# Substitutions in a minibinder against a Streptomyces SCP2 protein

The target is an SCP2 sterol-binding domain-containing protein from Streptomyces.

Target sequence: MVAADLRNDAERSLDQLFDWCCAGTGARPPGRPGVFRFVVTTPTGTRTRYVTSTDEGASVLRTAPCPPNSTVTVSQEDLTRLVLGDLRGSLAFATGALQIEGDVFLAMTWIDQLRRGL

Starting binder sequence: SRAEIVRAVRLADAYLVENGLGFEPASKRLPEILAGNKEYLQQLFDGIFIIAVAGKADPNLIALIVVDLDEDRALGVQESRR

Backbone model:
Amino acid sequence: MVAADLRNDAERSLDQLFDWCCAGTGARPPGRPGVFRFVVTTPTGTRTRYVTSTDEGASVLRTAPCPPNSTVTVSQEDLTRLVLGDLRGSLAFATGALQIEGDVFLAMTWIDQLRRGL
Amino acid sequence: SRAEIVRAVRLADAYLVENGLGFEPASKRLPEILAGNKEYLQQLFDGIFIIAVAGKADPNLIALIVVDLDEDRALGVQESRR
């Protein structure tokens, strides 16, 4: 497998992860709207995805629709663990596995919602 | 509750001392915290608090201390700049 193939596999896996996360948010009680920049470290490099979250649901984008409220830096491995419920968001933030700039509480609230419904 | 807030502040102060960190004690802001000033303490989840303290040498350096009352300890700290 060549390096380009490993990068494509990482992007596909990351997109599947975000699609799962966003599919689960549309039935929630109203939360604060937000735009989150996720800077995800993968074995083959960093990847950026933007999540827009509204009362109607969430979606993932490759480009920012507006300046993000928060920037979250996390490894793909740790993000996967957060979604599966194998890593507590509060512990990840406290230990630096999640690094958050901007509105920490908005981001942490959204991240806490990732672990439901699997 | 006020009792949970006081516990969280005490745990944050203990963490700062235990780790020799150069931040002002969280208890310095306890009156503002009890008055509801979210700049210094906010509840993230049930039993989980984030407490913000400024660097003694550099007030633009902020430590966010994460406290878990169920575990009766600070879980750790994330530093950032204003």

All structures and changes in binding described here are computational predictions, not laboratory measurements.

## 1. F45L

F45L is predicted to destabilize the complex relative to the starting design, which remains the incumbent. F45, on the binder's first strand, rests against target M108 and D112. With leucine there, the binder cannot be placed reliably on the target, so the contacts do not reveal the cause.

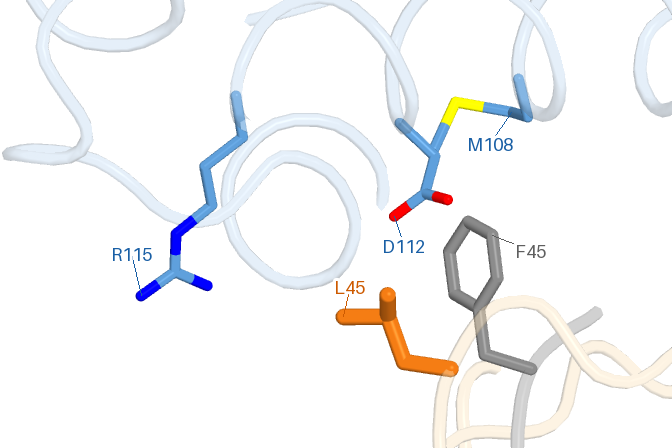
F45L beside target M108, D112 and R115, with the old side chain in gray, the new one in orange and target residues in blue. These views use one predicted model apiece and draw its polar contacts as dashes; a bond that most other predictions lack is treated as absent in the text.

## 2. E71Y+Q78H

Predicted binding is far weaker with E71Y+Q78H. In the incumbent, loop residue E71 forms a salt bridge with target R88, while Q78 on the fourth strand hydrogen-bonds to the target backbone at F93, L98 and I100. The variant gives up both the charge and the amide and has no dependable pose. Either substitution could be responsible.

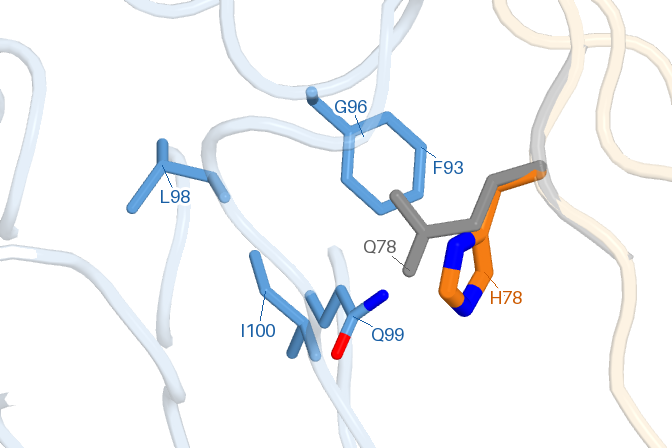
Q78H, with the variant laid onto the incumbent's pose, near target F93, L98 and I100.

## 3. V77M+Q78V

V77M+Q78V leaves predicted binding about the same and is not retained. Binder M77 keeps the main-chain hydrogen bond to target A94, which needs no particular side chain. V78 exchanges glutamine's hydrogen bonds for nonpolar contact with target F93 and A94, which may offset their loss.

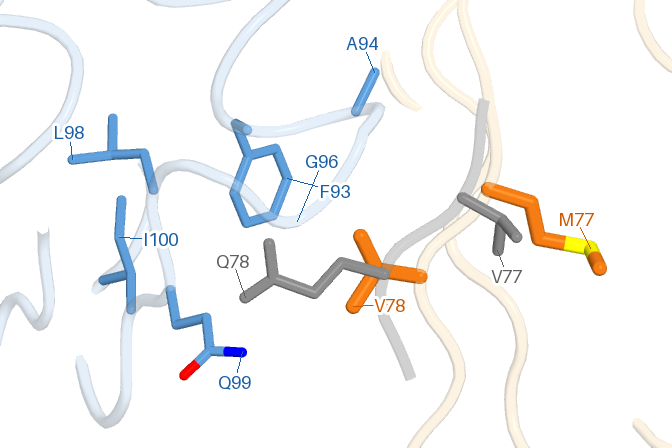
V77M+Q78V beside target F93, A94, L98 and I100.

## 4. F45P+S80Q

F45P+S80Q is predicted to stabilize the complex and becomes the incumbent. Binder P45 loses contact with target M108 and only grazes D112. On the fourth strand, where S80 has no steady partner, the longer Q80 reaches the backbone of target I100, while Q78 loses its bond to that residue.

Binder I48 now meets target S90, and binder D46 forms a salt bridge with target R115, although it also approaches the like-charged D112. Neither substitution is tested alone, so the gain belongs to the pair.

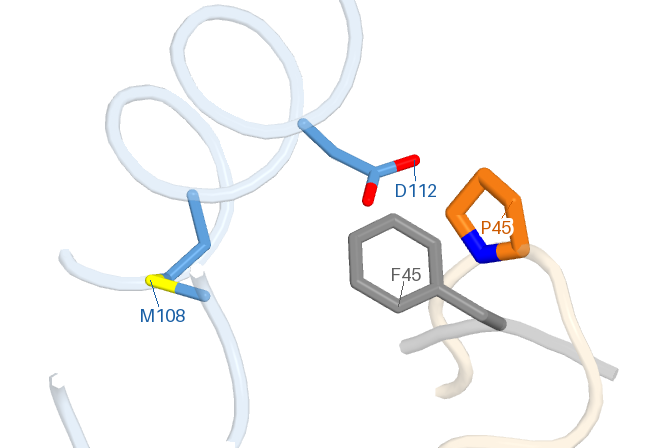
F45P beside target M108 and D112.

## 5. D68Y

D68Y is computed to be strongly unfavorable. D68, on the binder's third strand, pairs with target R88, and the variant yields no trustworthy arrangement of the complex. A bulky, neutral ring probably cannot stand in for a carboxylate facing this arginine.

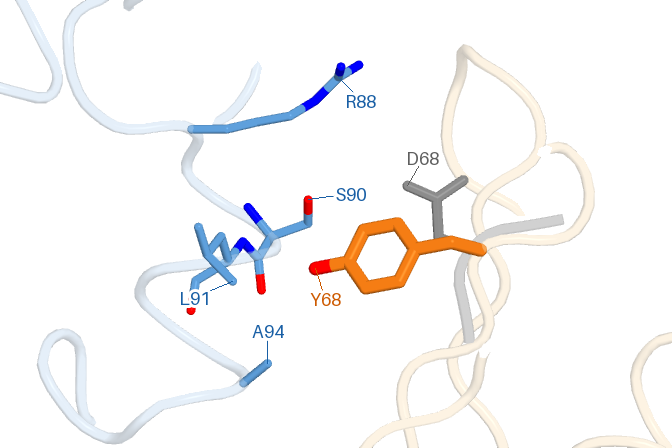
D68Y near target R88, S90, L91 and A94.

## 6. I50Y

With I50Y, predicted binding is far stronger, and the substitution is carried forward. I50, on the binder's second strand, only skims target F93, V104 and M108. Tyrosine lies against target S90, F93, F105 and M108 and hydrogen-bonds to S90, suggesting that its ring fills a largely hydrophobic space that isoleucine leaves open. Binder Q78 also regains its bond to target I100, and binder D46 no longer sits close to target D112.

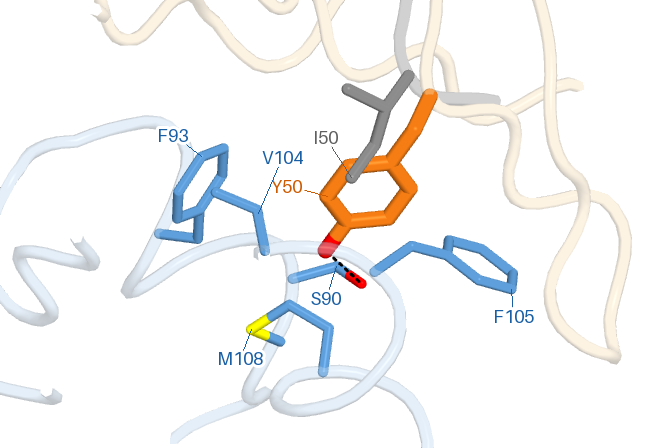
I50Y among target S90, F93, V104, F105 and M108.

## 7. Q80N

Q80N is predicted to destabilize the complex, so glutamine stays. The shorter amide still hydrogen-bonds to the backbone of target I100, while binder Y50 loses its packing against target S90. Asparagine may keep the bond at the cost of a poorer fit elsewhere.

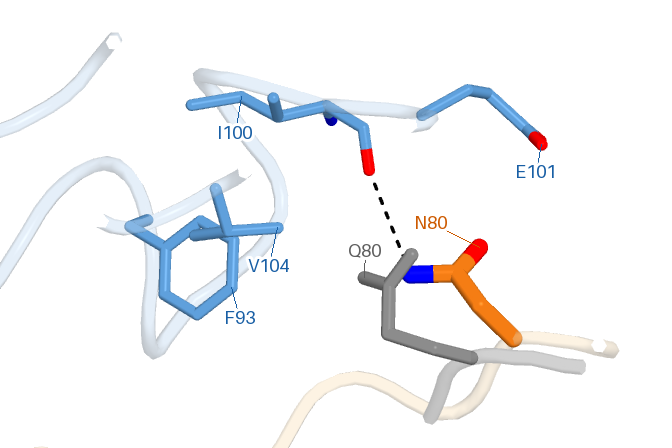
Q80N near target F93, I100, E101 and V104.

## 8. V66Y

Predicted binding is much weaker for V66Y. The incumbent's valine, on the third strand, sits against target F93 and A94, whereas the variant cannot be positioned with confidence. There is probably too little room against this target helix for an aromatic ring.

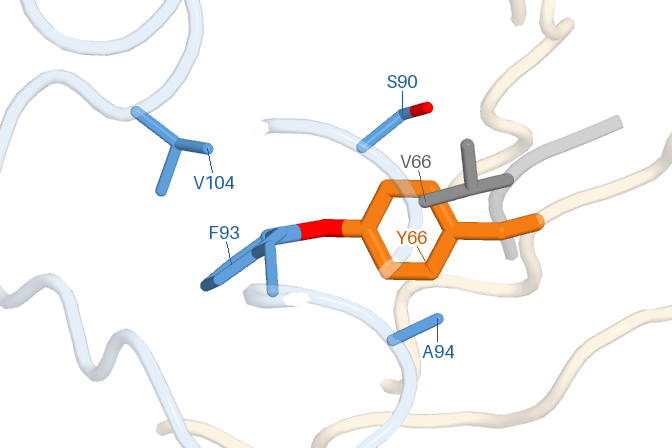
V66Y beside target S90, F93, A94 and V104.

## 9. Q42L

Q42L is computed to be favorable and joins the incumbent. Both side chains reach target F105 from the first strand, but nonpolar leucine is plausibly the better partner for a phenyl ring. Binder I48, V66 and L75 gain contact with target S90, while binder L44 leaves target F105 and T109. Binder Y50 loses its hydrogen bond to S90, which suggests that this bond is dispensable.

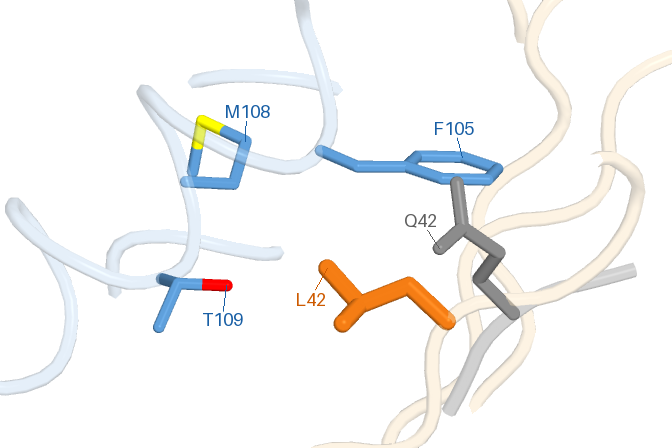
Q42L near target F105, M108 and T109.

## 10. I48F

I48F weakens predicted binding. On the second strand, isoleucine touches target S90, and phenylalanine extends to R88 as well. Although binder Y50 recovers its bond to S90, V66 and L75 lose contact with that serine, and the salt bridge from binder D68 to R88 disappears. The larger ring seems to displace more useful interactions than it supplies.

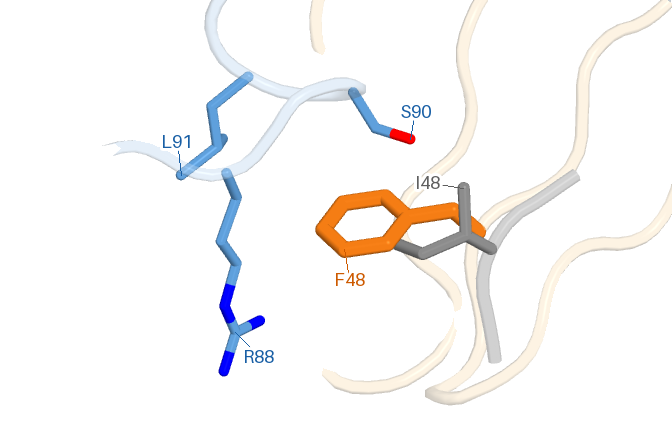
I48F beside target R88, S90 and L91.

## 11. V66L

The computed effect of V66L is unfavorable. Leucine meets target S90, F93 and A94 just as valine does, but binder L64, D68 and L75 lose their respective contacts with target F93, R88 and S90. Together with V66Y, this suggests that extra bulk here holds neighboring residues away from the target.

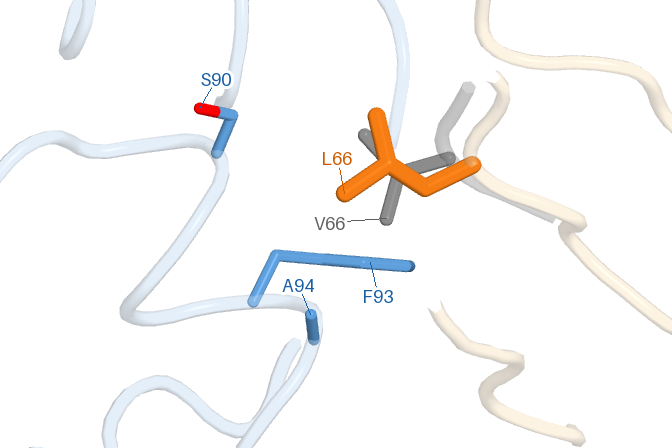
V66L beside target S90, F93 and A94.

## 12. L64F

L64F makes no appreciable difference to predicted binding, and the incumbent stands. Either side chain at this third-strand position covers target F93, V104 and F105. Neither the larger ring nor a new contact between binder Q80 and target G102 brings an evident benefit.

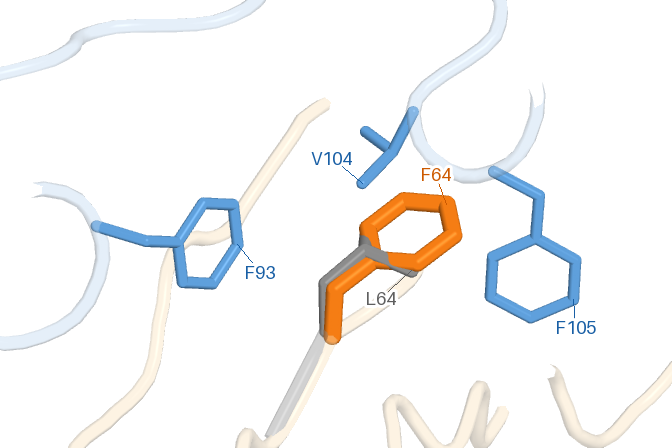
L64F near target F93, V104 and F105.

## 13. Y50W

Y50W is predicted to destabilize the complex severely. Tryptophan keeps tyrosine's contacts with target F93, F105 and M108, adds V104 and S90, and hydrogen-bonds to the latter. However, binder I48 and L75 lose S90, and binder Q78 loses its bond to target I100. The indole may overfill the site, touching more of the target while disturbing the surrounding fit.

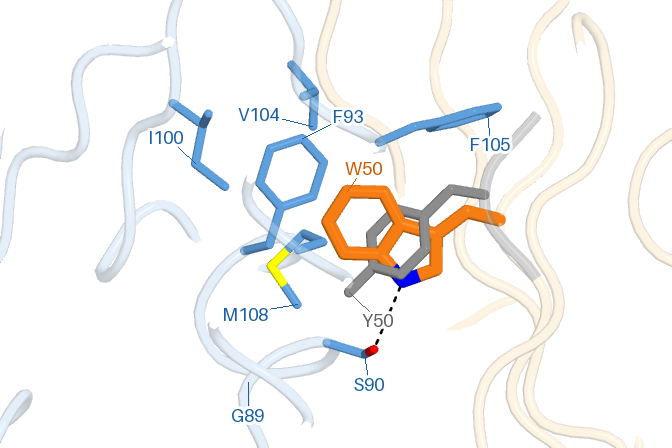
Y50W among target S90, F93, I100, V104, F105 and M108.

## 14. L42V+Y50Q

L42V+Y50Q is computed to be highly unfavorable. Binder L42 and Y50 both adjoin target F105, and Y50 also reaches F93 and M108. The variant has no reliable binding mode. Loss of hydrophobic coverage is a likely cause, but the share of each substitution is unknown.

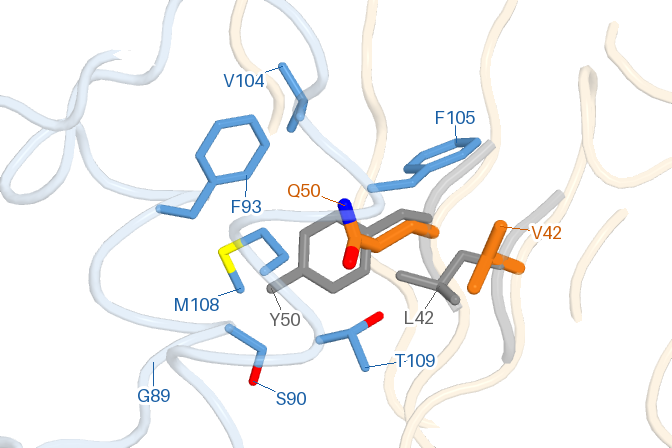
L42V+Y50Q near target S90, F93, F105 and M108.

## 15. L44K+E71Q

Predicted binding is weaker with L44K+E71Q. Direct contacts change little: binder residue 44, on the first strand, still lies against target D112, and residue 71 remains in marginal contact with target R88. Elsewhere, binder D46 switches its salt bridge from target R115 to R88, and binder V66 and L75 lose target S90. These indirect changes may account for the result.

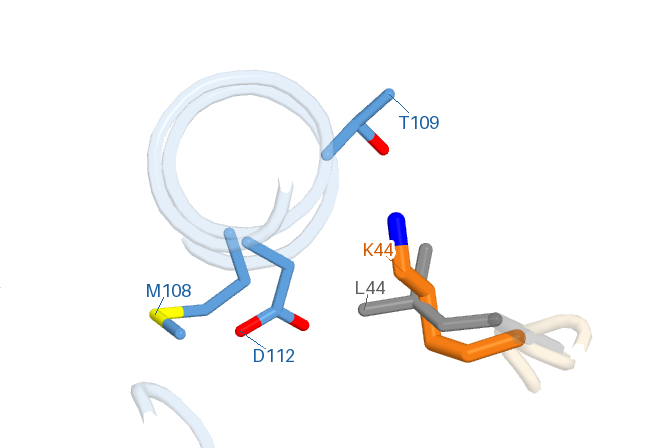
L44K beside target M108, T109 and D112.

## 16. L44H+A52F

L44H+A52F is predicted to destabilize the complex greatly. In the incumbent, L44 touches target D112, and A52 on the second strand only brushes target F105. Phenylalanine might crowd that ring, but the variant's pose is uncertain and the histidine could equally be at fault.

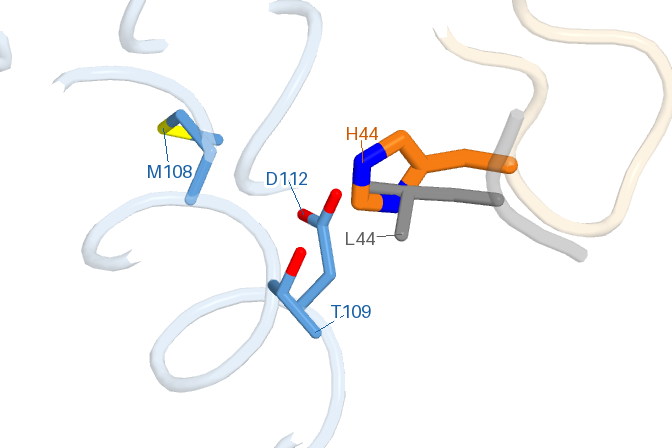
L44H beside target M108, T109 and D112.

## 17. L44K

L44K alone is computed to be unfavorable, so leucine is kept. Lysine gains a salt bridge with target D112, yet binder D46 loses its own with target R115, and binder V66 and L75 again part from target S90. The same losses occur in variant 15, implying that lysine is sufficient to cause them and that the new ion pair does not compensate.

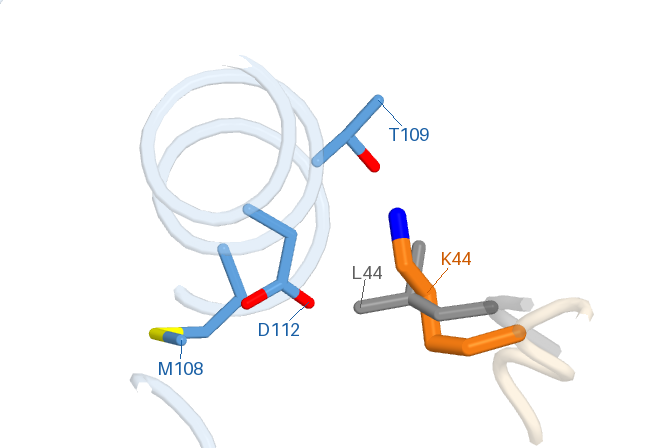
L44K near target M108, T109 and D112.

## 18. L64Q

Predicted binding is essentially unchanged by L64Q, which is not adopted. Glutamine keeps contact with target F93 and V104 but not F105, and binder Q80 loses its bond to target I100. As leucine, phenylalanine and glutamine fare alike, this position appears tolerant.

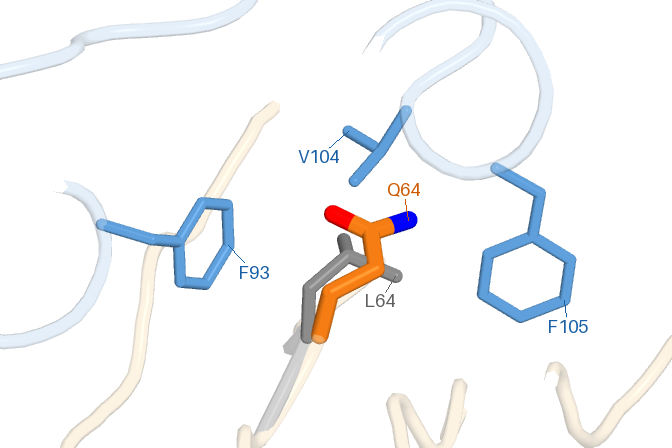
L64Q near target F93, V104 and F105.

## The final design and what the target favors

The best design carries Q42L+F45P+I50Y+S80Q. Its interface is modelled with confidence, and its predicted binding is far stronger than that of the starting design.

Final binder sequence: SRAEIVRAVRLADAYLVENGLGFEPASKRLPEILAGNKEYLLQLPDGIFYIAVAGKADPNLIALIVVDLDEDRALGVQEQRR

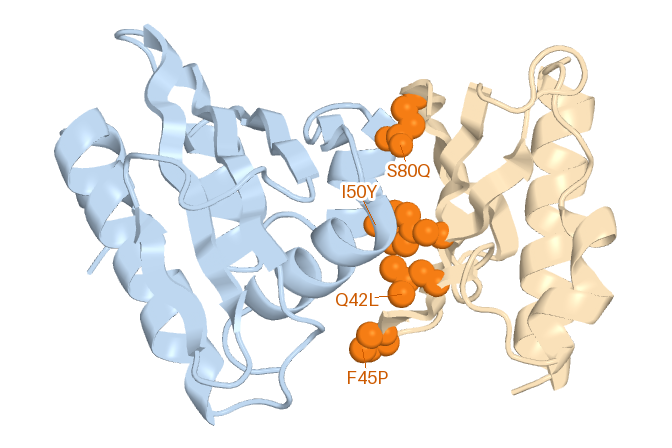
The final complex, with the target in pale blue, the binder in pale orange and side chains that differ from the start as orange spheres.

The predictions favor a binder that covers target F93, F105 and M108 with well-fitted, largely nonpolar side chains. Tyrosine at binder position 50 gives the largest gain and far outperforms isoleucine and tryptophan, while leucine is preferred to glutamine at 42. Around target S90 and A94, the favored arrangement is aliphatic, with binder I48, V66 and L75.

Polar contacts complete the interface. The acidic binder residues D68 and D46 pair with target R88 and R115, and the amides of Q78 and Q80 bond to the target backbone between F93 and G102. Glutamine is preferred to asparagine at 80, although its advantage over serine is seen only together with P45. Position 64 accepts varied chemistry, and valine at 78 is tolerated alongside M77 in the starting design.

The predictions argue against added bulk at binder positions 48 and 66, tryptophan at 50, tyrosine in place of D68 and lysine at 44. Against this target, a side chain that adds contacts while displacing those of its neighbors often makes predicted binding weaker.